Interviewer: What chemical problem does this site pose?

Designer: The target, a MarR family DNA-binding transcriptional regulator from Pseudomonadota, presents a mostly helical surface where hydrophobic side chains lie among acidic, basic and amide groups. Our 66-residue minibinder has to cover the nonpolar parts with its two helices without leaving polar groups buried and unpaired. Every structure and every verdict on binding here comes from prediction, not measurement.

Interviewer: The target sequence is: MVMSMRRGDEYGMPQATEAGAELTGLILALFRTSNRTLAWGDRLVAPLGLTSARWQVLGAIALAEHPQPVAWLARDLGANRQNVQRIVNDLLAEGLVTLEPNPHHRRARLVVLTDKGRAAYETALARYTPRVNALAEALSLPQIETARQVLATLRELIEAEDDTGEGTGDGTGNSTGDGGNREGGG

The binder starts as: SKSQRILVRVKKTLRQLAAEFIADIAELTRRTAEVGPNSGDGKEYQDRIGTLKFQLDFAYMILQMP

Each variant is compared with the parent sequence, meaning the best design so far. What does L14A+G36D do?

Designer: Predicted affinity increases greatly, and this becomes the parent sequence. In the binder's first helix, Leu14 rests against target Leu28, which Ala14 only grazes, while binder Ile62 and Pro66 gain contacts with target Leu28 and Gln15, respectively. Loop position 36 has no lasting contact either way. A smaller residue at 14 may let the helices settle better, though neither substitution is tested alone.

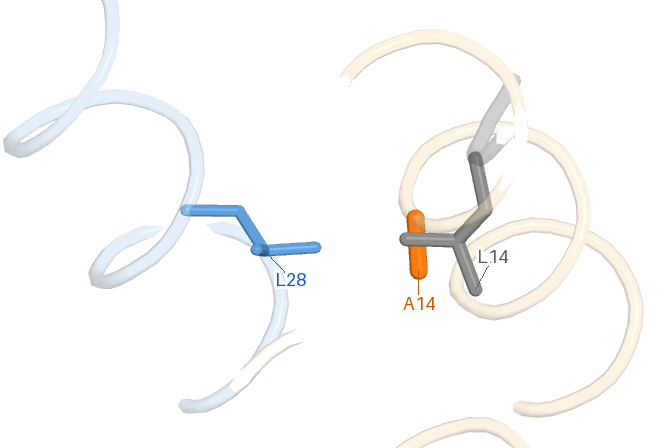
L14A beside target Leu28, with the old side chain gray, the new one orange and target residues blue. These views use one predicted model apiece and draw its polar contacts as dashes; only those that persist from model to model count as bonds in the text.

Interviewer: What about Q55M, in the second helix?

Designer: It is a poorer predicted binder, so Gln55 stays. Glutamine lies against target Phe31 and hydrogen-bonds to target Asn35. Methionine keeps the ring contact but has no amide, and the lost bond probably outweighs the contacts gained elsewhere.

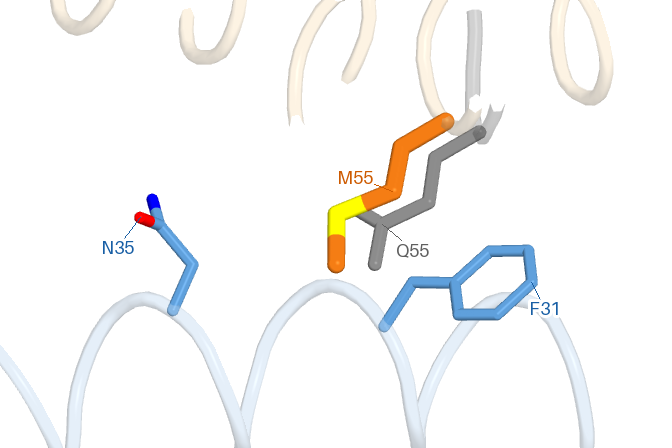
Q55M with target Phe31 and Asn35.

Interviewer: And R9F+E20F, in the first helix?

Designer: Predicted binding is essentially unchanged, and neither is kept. Binder Arg9 gives up its salt bridge to target Glu22, and Phe9 finds no steady partner. Binder Glu20 trades bridges to target Arg32 and Arg36 for a ring lying against Arg32. These ion pairs may contribute little net benefit, as is common where water competes for the charges.

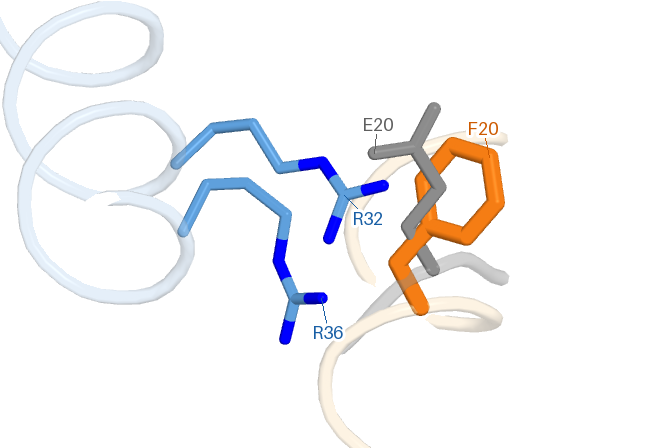
E20F with target Arg32 and Arg36.

Interviewer: How does I6V+Q55M+F58V compare?

Designer: It is inferior by the score and is set aside. Binder Val6 no longer reaches target Glu18, Met55 again lacks the bond to target Asn35, and Val58 keeps target Phe31 but loses Ile27 and Leu28. Since Q55M is unfavorable alone, I cannot say what the shorter valines cost.

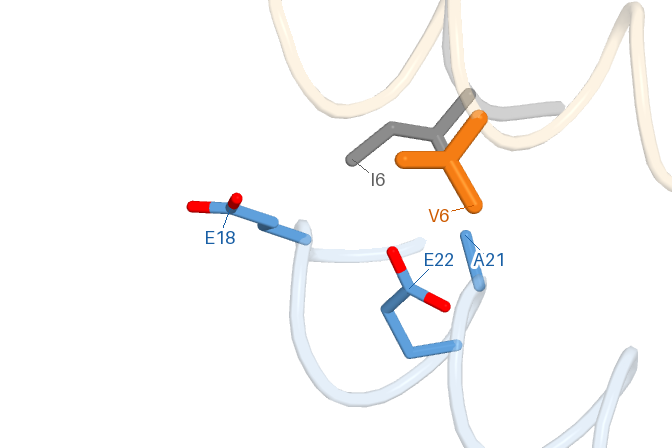
I6V with target Glu18, Ala21 and Glu22.

Interviewer: What happens with S3V, near the binder's amino terminus?

Designer: Predicted affinity stays about level, so the parent sequence stands. Serine hydrogen-bonds to the backbone of target Ala16 and touches Thr17 and Glu18. Valine retains only Glu18, while binder Leu7 gains target Ala21. The new nonpolar contact may offset the lost bond.

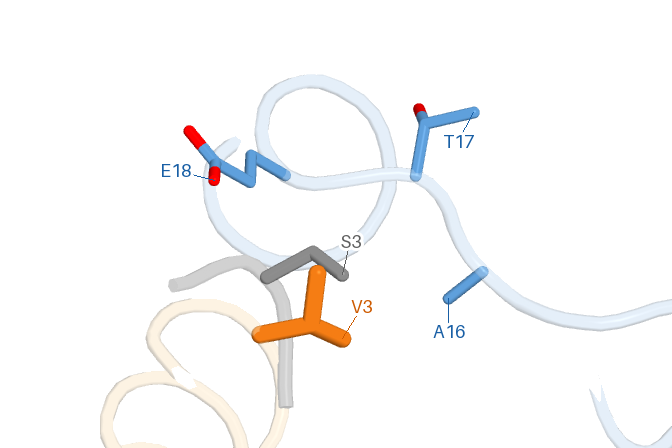
S3V with target Ala16, Thr17 and Glu18.

Interviewer: And I6T+D41G+F58Y?

Designer: This variant is comparable by the score and is not carried forward. Binder Tyr58 covers target Ile27, Leu28 and Phe31 just as phenylalanine does, suggesting that either ring fits. Binder Thr6 loses target Glu18. Binder Gly41 gives up a salt bridge to target Arg54 and a backbone hydrogen bond to Asp90, but it also removes a negative charge near that aspartate, which may compensate.

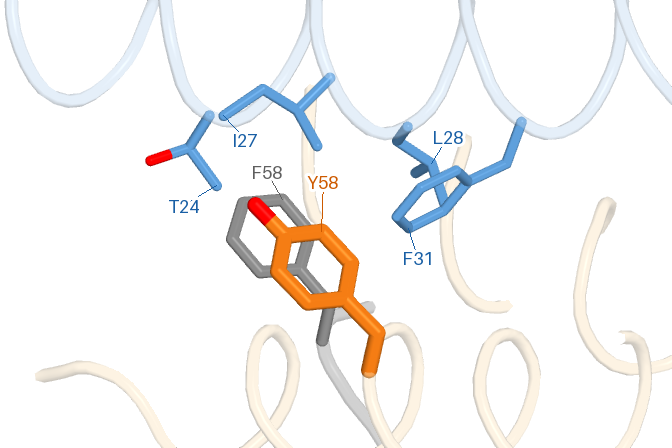
F58Y with target Thr24, Ile27, Leu28 and Phe31.

Interviewer: What does F21N do in the first helix?

Designer: The variant is predicted to bind far more tightly and becomes the parent sequence. Binder Phe21 only skims target Phe31 and Asn35, whereas Asn21 hydrogen-bonds to Asn35. The binder also shifts: its Thr13 and Ala14 meet target Leu28, its Lys2 pairs with target Glu18, and its Ser3 pulls away. I infer that a compact amide suits this polar spot better than a bulky, underused ring.

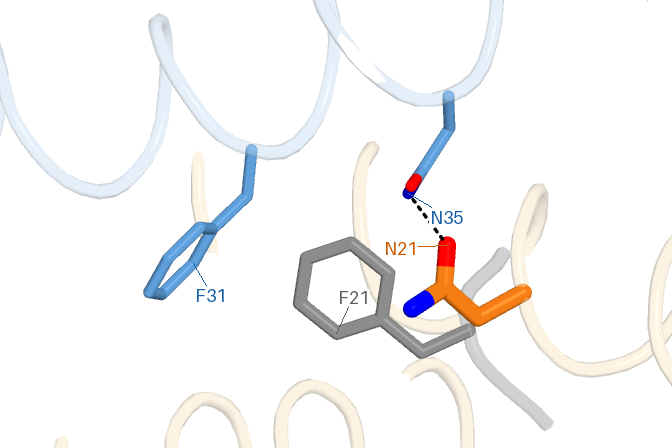
F21N with target Phe31 and Asn35.

Interviewer: What about D47N, in the second helix?

Designer: There is no appreciable change in predicted binding, and Asp47 remains. The aspartate hydrogen-bonds to target Asn83, which the asparagine hardly reaches. That bond appears dispensable in this setting.

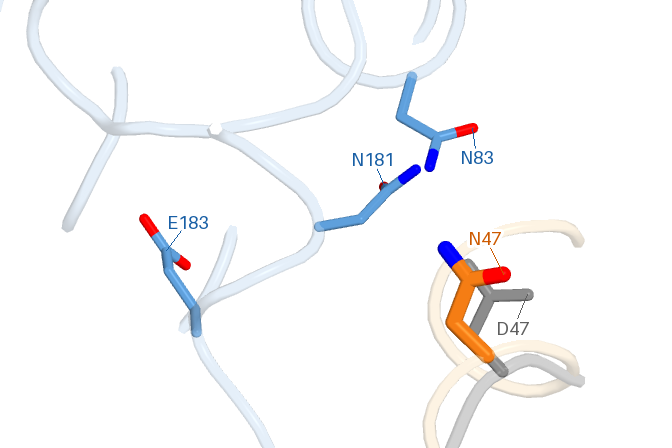
D47N with target Asn83, Asn181 and Glu183.

Interviewer: How does S3V+D36G+D41E fare?

Designer: Predicted binding is improved, and all three enter the parent sequence. Binder Val3 settles against target Glu18, and the restored Gly36 has no steady partner. Binder Glu41 loses the aspartate's salt bridge to target Arg54 and backbone bond to Asp90, but escapes the like charge of Asp90. In the shifted pose, binder Glu44 hydrogen-bonds to target Thr51 and leans on Arg54, although binder Lys2 and Arg31 lose salt bridges. The repositioning may explain the gain, but no single substitution can claim it.

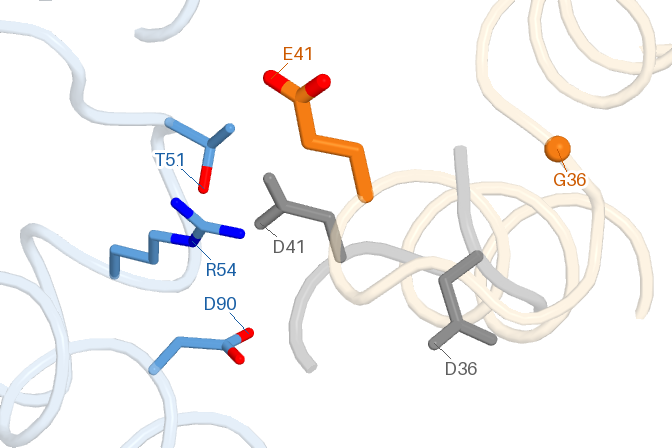
D41E and D36G with target Thr51, Arg54 and Asp90.

Interviewer: And T13W+K43E, one in each helix?

Designer: Predicted affinity decreases, so both are dropped. Binder Thr13 touches target Leu28, while tryptophan lies against Gly25 instead. Binder Glu43 keeps the lysine's contact with target Arg86 and adds a salt bridge. That looks favorable, so the bulky tryptophan is the likelier culprit, though the two effects are not separated.

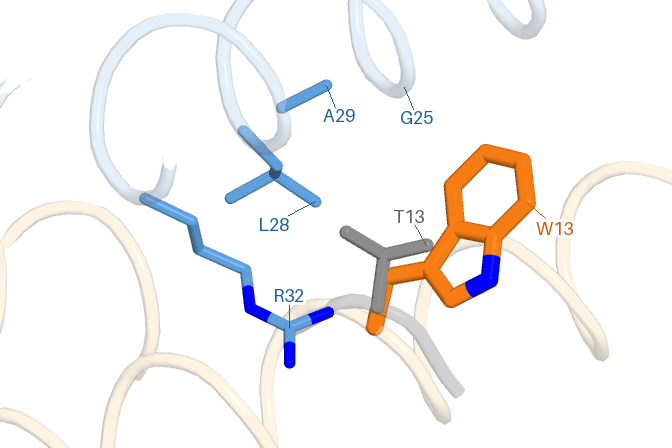
T13W with target Gly25, Leu28, Ala29 and Arg32.

Interviewer: What comes of I62A, late in the second helix?

Designer: It is about equal by the score, and Ile62 is retained. Isoleucine sits against target Thr24, while alanine only brushes Thr24 and Leu28. Binder Met65 picks up the Thr24 contact, which may cover for the missing bulk.

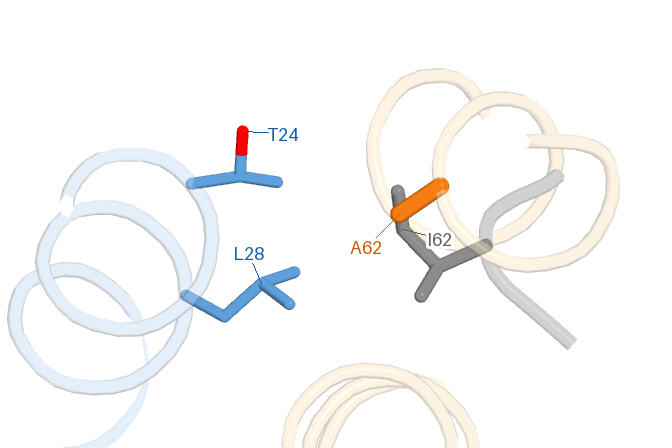
I62A with target Thr24 and Leu28.

Interviewer: What about A14F+R48A+L52E?

Designer: It is a much poorer predicted binder and is discarded. No reliable placement on the target emerges, so I can reason only from the parent sequence. There, binder Ala14 fits against target Leu28, binder Arg48 pairs with target Asp42, and binder Leu52 grazes target Asn35. Crowding at 14, a lost salt bridge and a new charge could each contribute.

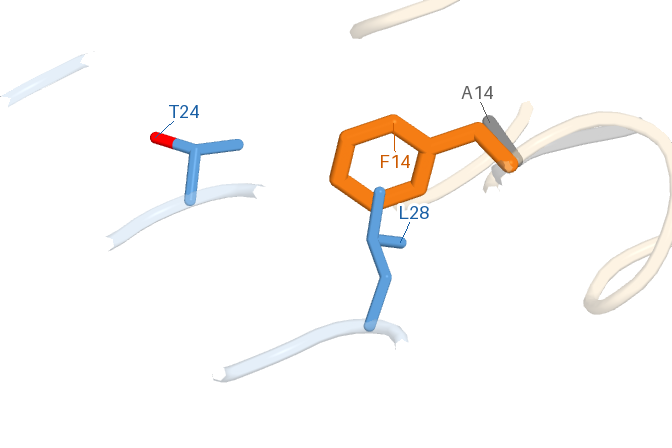
A14F, laid onto the parent sequence's pose, with target Thr24 and Leu28.

Interviewer: And A14I+G40N+D47Y?

Designer: Predicted binding is sharply reduced, so the parent sequence holds. Binder Ile14 still meets target Leu28, and binder Asn40 gains a hydrogen bond to target Asp90. Binder Tyr47 touches target Asn83 but loses the aspartate's hydrogen bond there and its salt bridge to Arg86. The pose shifts, separating binder Leu7 and Val10 from target Ala21 and Gly25. This fits a shortage of room at 14, without excluding a cost from the other substitutions.

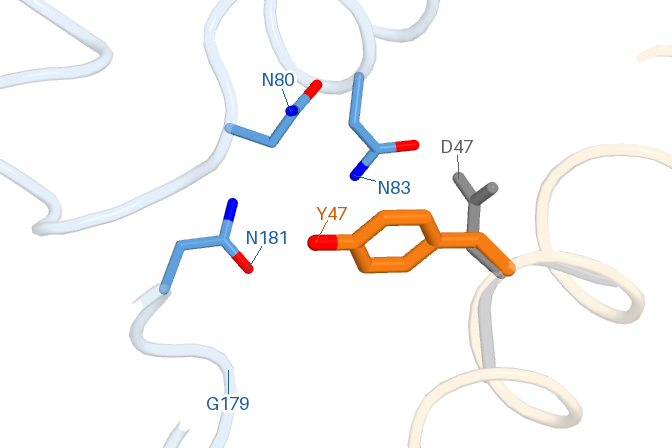
D47Y, with the old binder laid onto the new pose, beside target Asn80 and Asn83.

Interviewer: How does E44N+L52F+F58Q turn out?

Designer: It is predicted to bind far more weakly and is not adopted. Binder Asn44 hydrogen-bonds to target Asp90 but forfeits the glutamate's links to Thr51 and Arg54. Binder Phe52 gains contact with target Asn35, while binder Gln58 leaves target Ile27, Leu28 and Phe31. A polar amide is a poor match for that hydrophobic patch, so both 44 and 58 plausibly contribute.

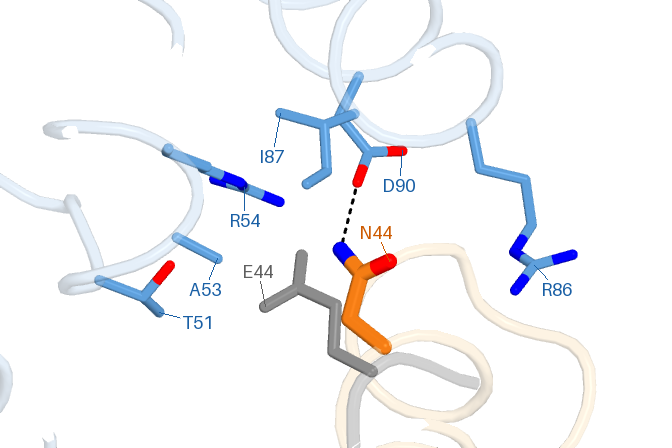
E44N with target Thr51, Arg54 and Asp90.

Interviewer: What does L17S+R48G do?

Designer: The result is inferior by the score, and neither is kept. Binder Leu17 spans target Phe31 and Arg32, whereas serine reaches only Arg32. Binder Gly48 loses the salt bridge to target Asp42, and glycine also tends to destabilize helices. Either substitution could account for the decline.

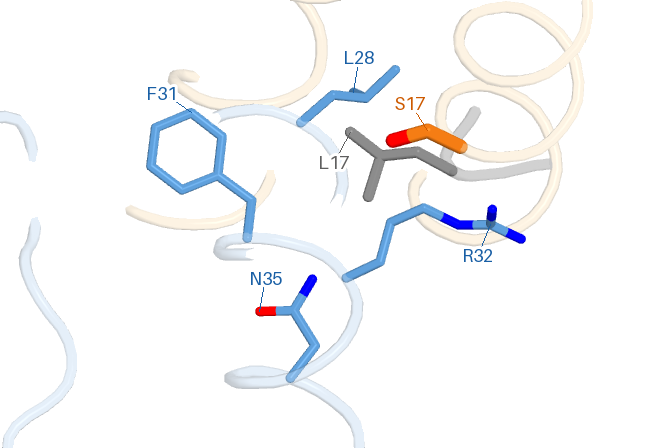
L17S with target Leu28, Phe31, Arg32 and Asn35.

Interviewer: And E20Y+E44S?

Designer: Predicted affinity decreases steeply, leaving the parent sequence in place. Binder Tyr20 rests on target Arg32 without the glutamate's bridges to Arg32 and Arg36. Binder Ser44 loses target Thr51 and Arg54 and scarcely reaches Ala53, although binder Glu41 takes up those lost partners. Because an aromatic residue at 20 is tolerated in an earlier variant, I suspect position 44 more.

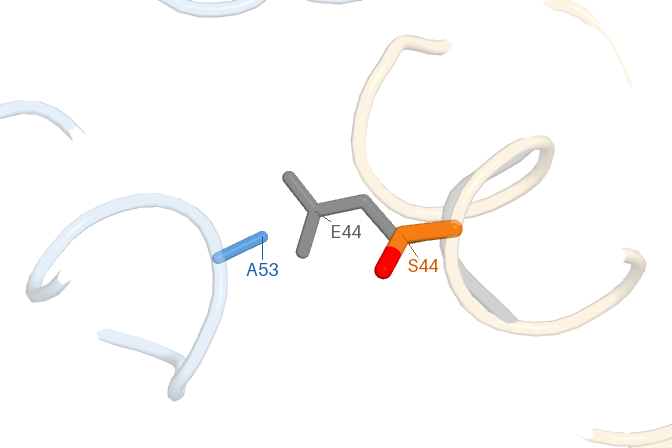
E44S, with the old binder laid onto the new pose, beside target Ala53.

Interviewer: Which design ranks highest overall?

Designer: The one carrying S3V+L14A+F21N+D41E relative to the start. It is a far better predicted binder than the starting design, with a confidently modelled interface. Its sequence is: SKVQRILVRVKKTARQLAAENIADIAELTRRTAEVGPNSGEGKEYQDRIGTLKFQLDFAYMILQMP

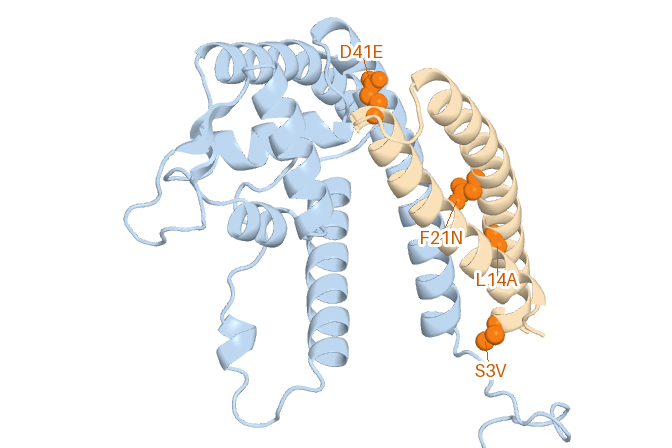
The whole final complex, with the target pale blue, the binder pale orange and side chains that differ from the start as orange spheres.

Interviewer: So what does this target want from a binder?

Designer: The predictions most clearly favor amides facing target Asn35: asparagine at binder position 21 and glutamine at 55, each supported by a single substitution. Around target Leu28 and Phe31, they appear to favor a small residue at binder position 14, leucine at 17 and an aromatic ring at 58. Among the charges, they point to binder Glu44 facing target Thr51 and Arg54, and binder Arg48 facing target Asp42. These packing and charge preferences are less certain because they come from combined substitutions.

Binder positions 3, 9 and 62 look more forgiving, as does asparagine at 47, so a visible contact need not be an important one. The predictions argue against hydrophobic replacements for the amides at 21 and 55 and, more tentatively, against bulk at 13 or 14, a polar amide at 58, and removing the charges at 44 and 48.